Mutations in a minibinder against a DegV family protein

The target was an EDD domain protein of the DegV family from Peptoniphilaceae.

Target sequence: MKKIAIVCDTSADFPREDAEAMGIIYVPFTIDANGNNYIDTYDLDLDSLYKDMKETKEPIRTGCPSPFHYKEAIESADADQCFVVTISSKLSGSHNAAASAIHAVLEEHPDKKIALIDSKSASAGTTNVVTKLYEWIQEGKSFEEIHKAIEDYAEEQRTFFILESMDNLIKNGRIPKLAGKAVNVLNMKPIMKSEHGTIALHQINRGFKKSLMRLADDLIKISKEKSADLITICYSQAEDKAEMLKNRLQEEIENAKILMIQTKGLASAYADYGGIVVAL

Starting binder sequence: LSEEFIEIVRELIEELRELSDSDDEEVSRSADLLAQIIIGVKDEFLEEREEEEEEDEDEEDEEEDEEEKRLIRKLRELAEELKELAKKRKRR

Predicted complex (target, then binder):
Amino acid sequence: MKKIAIVCDTSADFPREDAEAMGIIYVPFTIDANGNNYIDTYDLDLDSLYKDMKETKEPIRTGCPSPFHYKEAIESADADQCFVVTISSKLSGSHNAAASAIHAVLEEHPDKKIALIDSKSASAGTTNVVTKLYEWIQEGKSFEEIHKAIEDYAEEQRTFFILESMDNLIKNGRIPKLAGKAVNVLNMKPIMKSEHGTIALHQINRGFKKSLMRLADDLIKISKEKSADLITICYSQAEDKAEMLKNRLQEEIENAKILMIQTKGLASAYADYGGIVVAL
Amino acid sequence: LSEEFIEIVRELIEELRELSDSDDEEVSRSADLLAQIIIGVKDEFLEEREEEEEEDEDEEDEEEDEEEKRLIRKLRELAEELKELAKKRKRR
């Protein structure tokens, strides 16, 4: 009987069945699009969200989980040991909300062990952090062994993304407005990356397909250098592109598990229609 | 003309590096990312020139000159917008 729980915000993109089988306790973001409020649970209607994102004249807004919602999730786990995983602390207040909740829980239950893990990523990268935690728990590793290993994993992980539109990231302050304008004005489809939990440029290219193939080449190189064992591809209404990338990687990478996952609400809101996020 | 393009890009990058040292995080992040974007555009522009055959027609050369001029104009406009942002965000 496992006494180590996993709580995470909805930056991690798991299909419902996988999250339920893993016993993951989600703490949802909220999304406001076109006058409609969405709670990023599995009841969220993604088709409606994409329609609202397409039709809205106002910026899409997201809200991170509150300390109260994190506290409830941690307490509902009914476990002596817990990992709490968040989207990058550089991208959202979710990490700070989780930290406040953990402080409150430990005041009431000082015998619990609770580790707060900054994924330093989003979408595919947060998903990988949770996946590795689950795997190590199932292998029977101790809480302390997992805690040390997962902090190293999150620091060493590489996350890349290619978007058809960066407007939602710009409007929500995750990319400086002028830099986003430059990408749009120059009509480029850059490969972007996570760098210490922030968003940075990896490579400029003039086309989504060109960026996708160059990203595949870079991922193959990085995978061989790191001996990566897990690669996750999250896609936002871009299954054909995700399959193209996966097939290219499988030609050259034999020993890594390569996952394709449709984005949940939060990642869909930032990746927009056509976005791809990859982490390894 | 390509030599002129490279020199203008170099000048813009130097201006952006000064702004990258700003105490204002928005200005410094914007300058850093814009410089990286401009470098990436320059590198792709030069890759395209290197991949071209020597047999290109005069009309193609003329089109490349016009494309180069358009790109320079866009890059200068972006640099000016950053300078204006930096002025607006100064405290006094």

All structures and binding outcomes described here are computed predictions, with no affinity measurements behind them.

Round 1. V41T/E50A changed two positions in helix 2 of the starting binder. V41 had grazed target L186, M188 and I204, while E50 had no stable contact. The pair raised predicted binding over the starting design, and this variant became the incumbent. T41 settled against target M188, and A50 stayed out of contact. A better fit at position 41 may explain the gain, although the removal of a negative charge at position 50 was not tested separately.

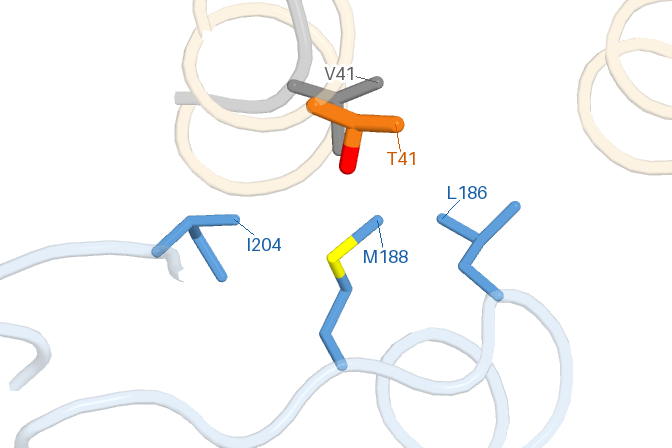
V41T beside target L186, M188 and I204, with the old side chain in gray, the new one in orange and target residues in blue. Here and below, any dashes link polar atoms that lie close in one sampled model; the text follows the consensus of the predictions, so the two can differ.

Round 2. L33M replaced a helix 2 leucine that lay against target P176 and A179. Tighter binding was computed for this mutation, and it was carried forward. M33 kept both contacts and also reached target A200, while binder R29 gained a hydrogen bond to the backbone of target R174. The longer, more flexible methionine probably fitted this nonpolar patch better than the branched leucine.

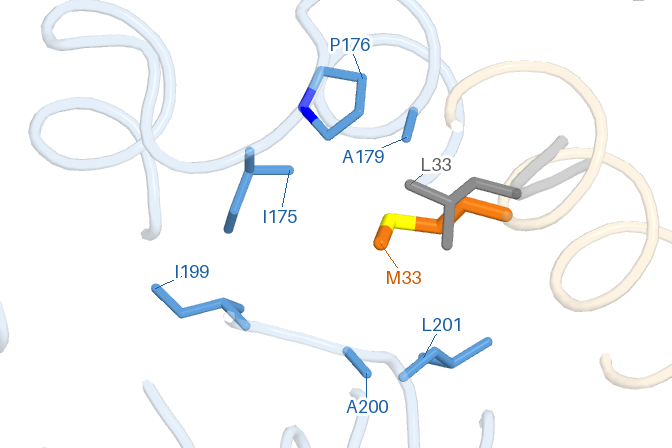
L33M among target I175, P176, A179, I199, A200 and L201.

Round 3. E44V/L82Q altered helices 2 and 3. E44 had contacted target N205 and K210 and formed salt bridges with K210 and R214, and L82 had rested on target L178. The variant was predicted to be better able to bind, and it became the incumbent. V44 lay against target M188 and I204, and Q82 remained on L178. Binder S30 gained contact with target P176, whereas binder Q36 lost its packing against L201 and binder E47 its salt bridge to K210. Hydrophobic contact at position 44 may have outweighed salt bridges, which often contribute little when exposed to water, but this round could not separate the two mutations.

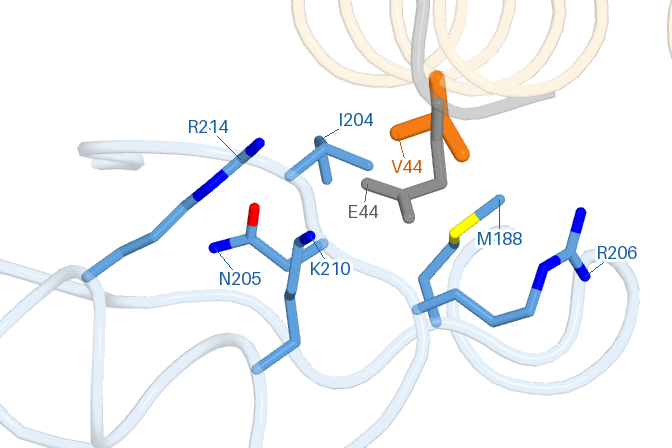
E44V with target M188, I204, N205, R206, K210 and R214.

Round 4. L85F/K88A lay toward the end of helix 3, where L85 had only brushed target L178 and K88 had no lasting contact. With this pair, modelled binding got much worse, and the incumbent was retained. Neither new residue engaged the target, and the binder shifted. Binder F5 met target L186, while binder S30, T41 and K74 lost their contacts with target P176, L186 and V185, respectively. The mutations may have acted indirectly, perhaps by changing how the binder's helices fitted together.

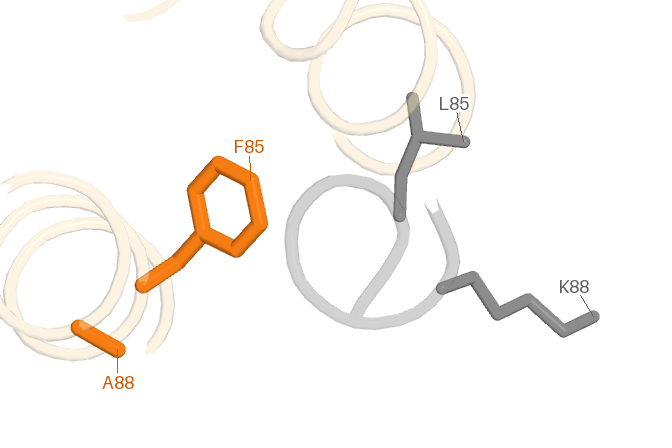
L85F/K88A, with the old binder laid onto the new pose and no target residue close enough to draw.

Round 5. E14A removed a charge from helix 1, at a position without steady target contact. The mutation was predicted to be neutral for binding and was not kept. A14 made no contact either, which suggested that this side chain had little role in recognition.

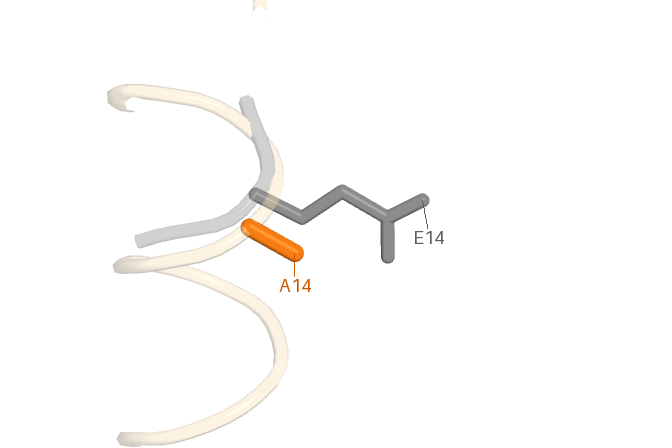
E14A, with no target residue close enough to draw.

Round 6. Q36I/V44F changed two helix 2 residues. Q36 had lightly touched target L201 and I204, and V44 had sat against target M188 and I204. The pair sent predicted binding far below that of the incumbent and was discarded. The binder could not be placed on the target with confidence, so no new contacts could be assigned. Phenylalanine may have been too bulky for the valine's site, but an effect of I36 could not be excluded.

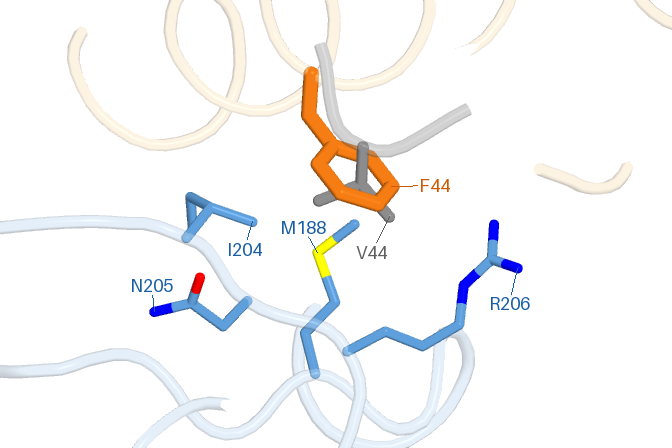
V44F with target M188, I204, N205 and R206.

Round 7. E48T/L85I replaced a helix 2 glutamate that formed a salt bridge with target R206 and the helix 3 leucine that skimmed target L178. Essentially unaltered binding was computed, and the incumbent stayed. T48 lost the salt bridge, I85 remained marginal to L178, and binder E81 no longer packed against target K181. The ion pair with R206 therefore appeared dispensable, unless I85 compensated for its loss.

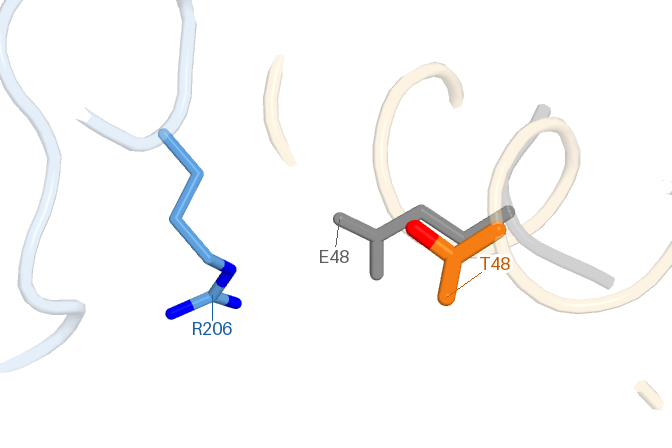
E48T with target R206.

Round 8. S22D placed a negative charge in a binder loop, where the serine had no stable target contact. The variant was expected to be about as able to bind as the incumbent and was not adopted. D22 also stayed clear of the target, which probably explained the tolerance. Binder V44 picked up a contact with target R206, to no evident benefit.

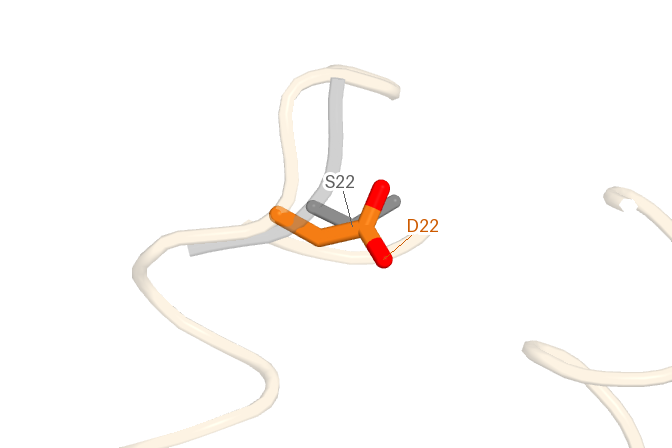
S22D, with no target residue near enough to be shown.

Round 9. R29F/F45E affected both ends of the contact face of helix 2. R29 had hydrogen-bonded to the backbone of target R174 and I199 and leaned on P176, while F45 had lain against target R206. With these mutations, predicted binding got far worse, and neither was kept. The binder moved, F29 only grazed target I199, E45 scarcely reached R206, and binder E81 lost its packing against target K181. A phenylalanine side chain cannot donate arginine's hydrogen bonds, and the new glutamate formed no salt bridge to make up for the lost aromatic contact. Either change could have driven the decline.

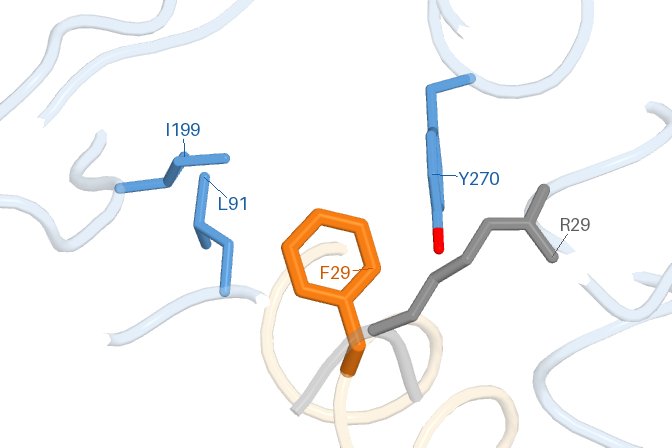
R29F with target L91, I199 and Y270, the old binder laid onto the new pose.

Round 10. Q82W exchanged the helix 3 glutamine resting on target L178 for tryptophan. The mutation was strongly detrimental to predicted binding, and Q82 was retained. W82 still contacted L178 but found no additional partner, and binder K74 lost contact with target L186. The large nonpolar ring may have disturbed the seating of helix 3, although the contacts alone did not explain so large an effect.

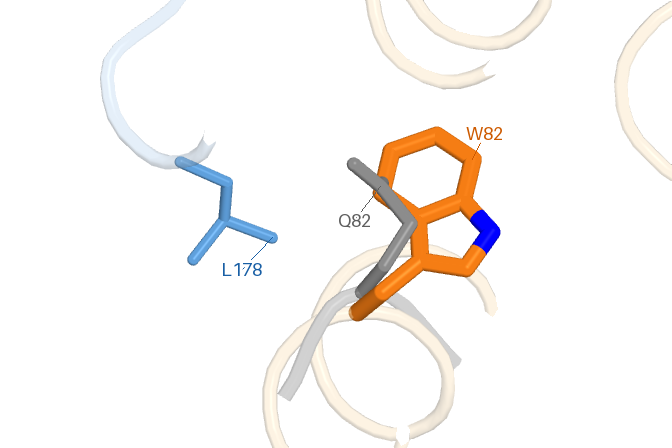
Q82W with target L178.

Round 11. L78T/E81A shortened two helix 3 side chains. L78 had contacted target A182 and L186, and E81 had lain against target L178 and K181, forming a salt bridge with the latter. The pair brought modelled binding sharply down relative to the incumbent and was dropped. T78 kept only A182 and A81 only L178, although binder L34 gained contact with target A179. The shorter residues probably covered too little of the target helix, but the costs of lost hydrophobic contact and lost charge pairing could not be separated.

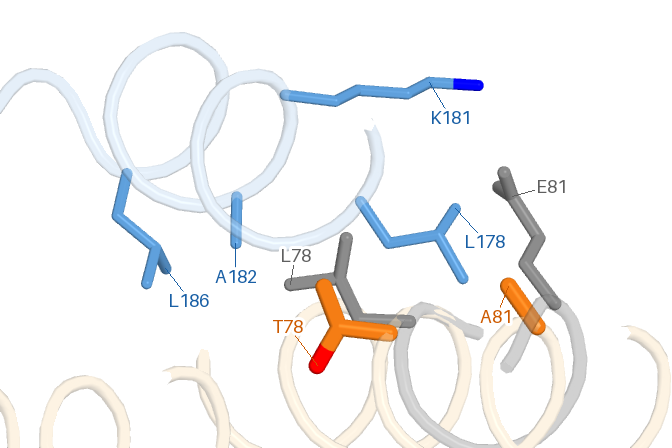
L78T/E81A with target L178, K181, A182 and L186.

Round 12. S22D/Q82L combined the loop mutation, at a site without target contact, with a return to leucine where Q82 touched target L178. Weaker binding was computed, and the incumbent stood. D22 made no contact and L82 still met L178, but binder S30 lost the contact with target P176 that had appeared in round 3. Because S22D alone had been neutral, Q82L was the likely cause. Together with round 10, this suggested that position 82 suited a polar side chain better than a hydrophobic one, perhaps because it was partly exposed to solvent.

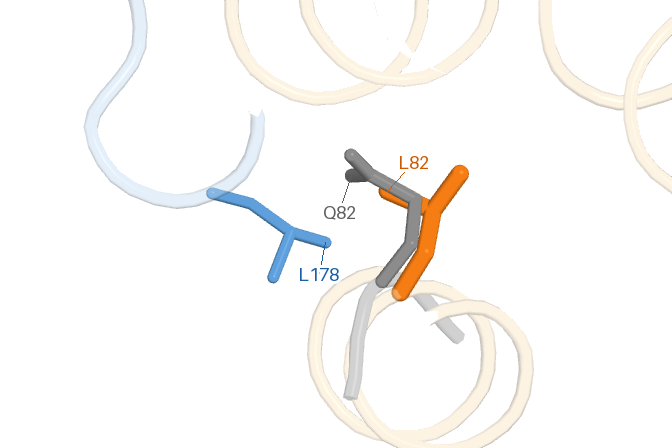
Q82L with target L178.

Round 13. V44A trimmed the helix 2 valine that contacted target M188 and I204. The variant was predicted to be roughly as able to bind as the incumbent, and V44 was kept. A44 touched target R206 instead, and binder Q36 regained its packing against target L201. Valine's particular contacts thus seemed replaceable, and any benefit of E44V in round 3 may have come more from removing glutamate than from adding hydrophobic bulk.

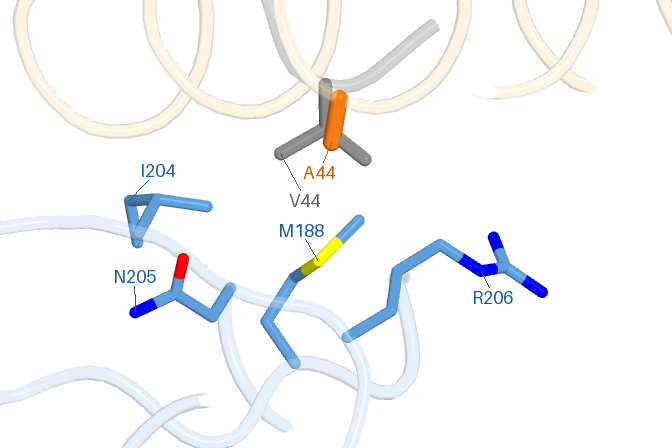
V44A with target M188, I204, N205 and R206.

Round 14. S30I/I37F enlarged two helix 2 residues. S30 had touched target P176, and I37 had nestled among target A179, A182, V183 and I204. For this pair, computed binding got much worse, and the variant was set aside. I30 stayed on P176, while F37 traded A179 for target L201 and the binder shifted. Binder F5 reached target L186, and binder I8 reached A182 and V185. Meanwhile, binder R29 lost its hydrogen bond to target R174 and its contact with P176, and binder M33 left A179. The aromatic ring plausibly pushed helix 2 out of place, though I30 may have contributed.

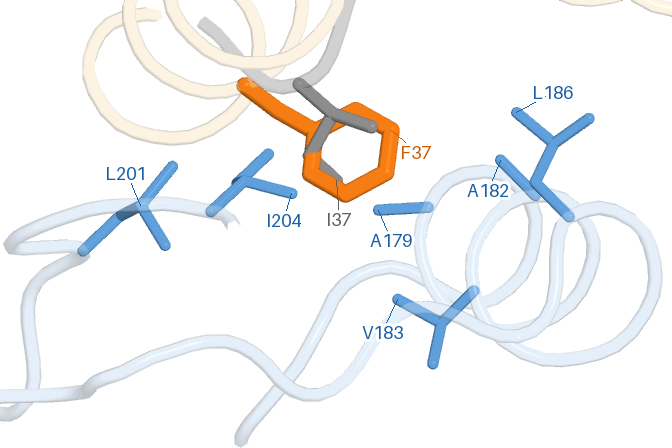
I37F among target A179, A182, V183, L186, L201 and I204.

Round 15. T41M lengthened the helix 2 residue that, in the incumbent, sat against target L186 and M188. The mutation was predicted to be detrimental to binding and was not carried forward. M41 retained both contacts, but binder K74 and L75 each lost theirs with L186. Methionine probably crowded a target residue shared between helices 2 and 3, where the compact threonine had left room for both.

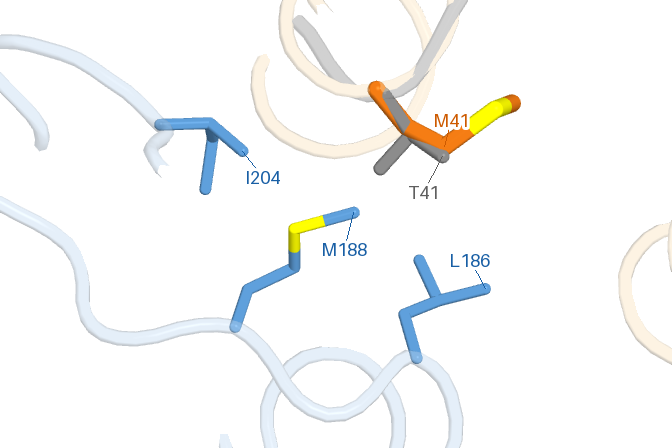
T41M with target L186, M188 and I204.

Round 16. L75F/E81M changed helix 3, where L75 had contacted target L186 and E81 had touched target L178 and formed a salt bridge with K181. The pair lowered predicted binding greatly, leaving the incumbent in place. F75 had no stable target contact, and M81 lay against target K181 and A182 without the charge pairing. Both variants lacking E81 had fared badly, consistent with a useful salt bridge, but each also carried a second mutation that removed a contact with L186.

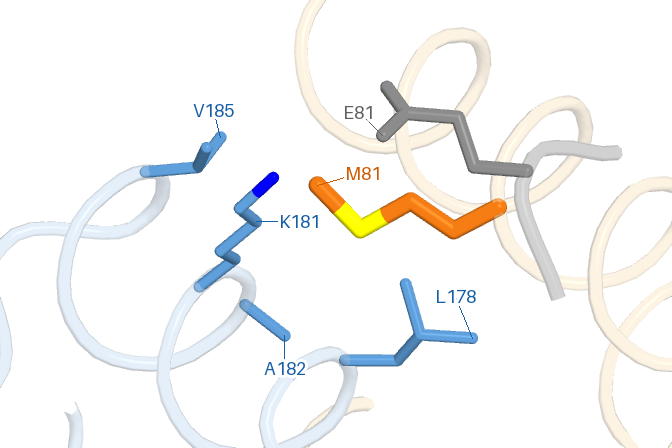
E81M with target L178, K181, A182 and V185.

The best design overall was the incumbent established in round 3. It carried L33M/T41/V44/A50/Q82 in place of the starting residues (L33M/V41T/E44V/E50A/L82Q), had a confidently modelled interface, and was predicted to bind far better than the starting design.

Final binder sequence: LSEEFIEIVRELIEELRELSDSDDEEVSRSADMLAQIIIGTKDVFLEERAEEEEEDEDEEDEEEDEEEKRLIRKLRELAEEQKELAKKRKRR

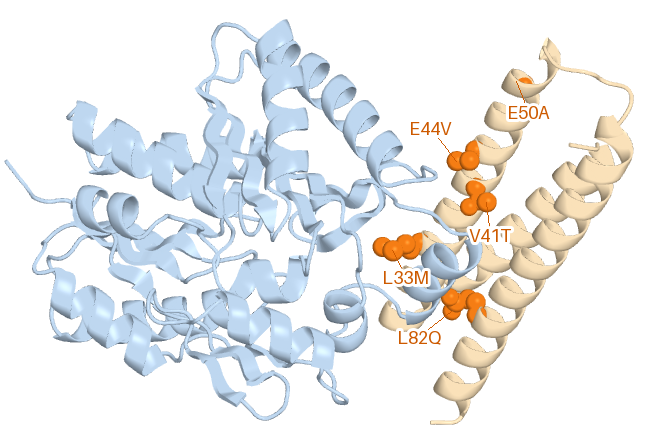
The whole final complex, with the target in pale blue, the binder in pale orange and side chains that differ from the start as orange spheres.

The predictions favored a binder that laid helices 2 and 3 over the target's largely nonpolar surface from P176 to M188, together with I204. On binder helix 2, they favored flexible methionine at 33, compact threonine at 41 and a small nonpolar residue, valine or alanine, at 44. On helix 3, glutamine at 82 was preferred to leucine or tryptophan. They also supported keeping binder R29 for hydrogen bonds to the target backbone, small S30 beside target P176, aliphatic I37 at the center and F45 against target R206, along with binder L75 and L78 on target L186 and binder E81 opposite target K181. The evidence for these retained residues came only from paired mutations. Binder positions 14 and 22, and apparently 48, tolerated the changes tried. The predictions disfavored shortening binder residues 78 and 81 together, lengthening residue 41 and adding bulky rings in or beside the interface: every variant with a new aromatic residue had much weaker predicted binding, although only Q82W tested such a change alone.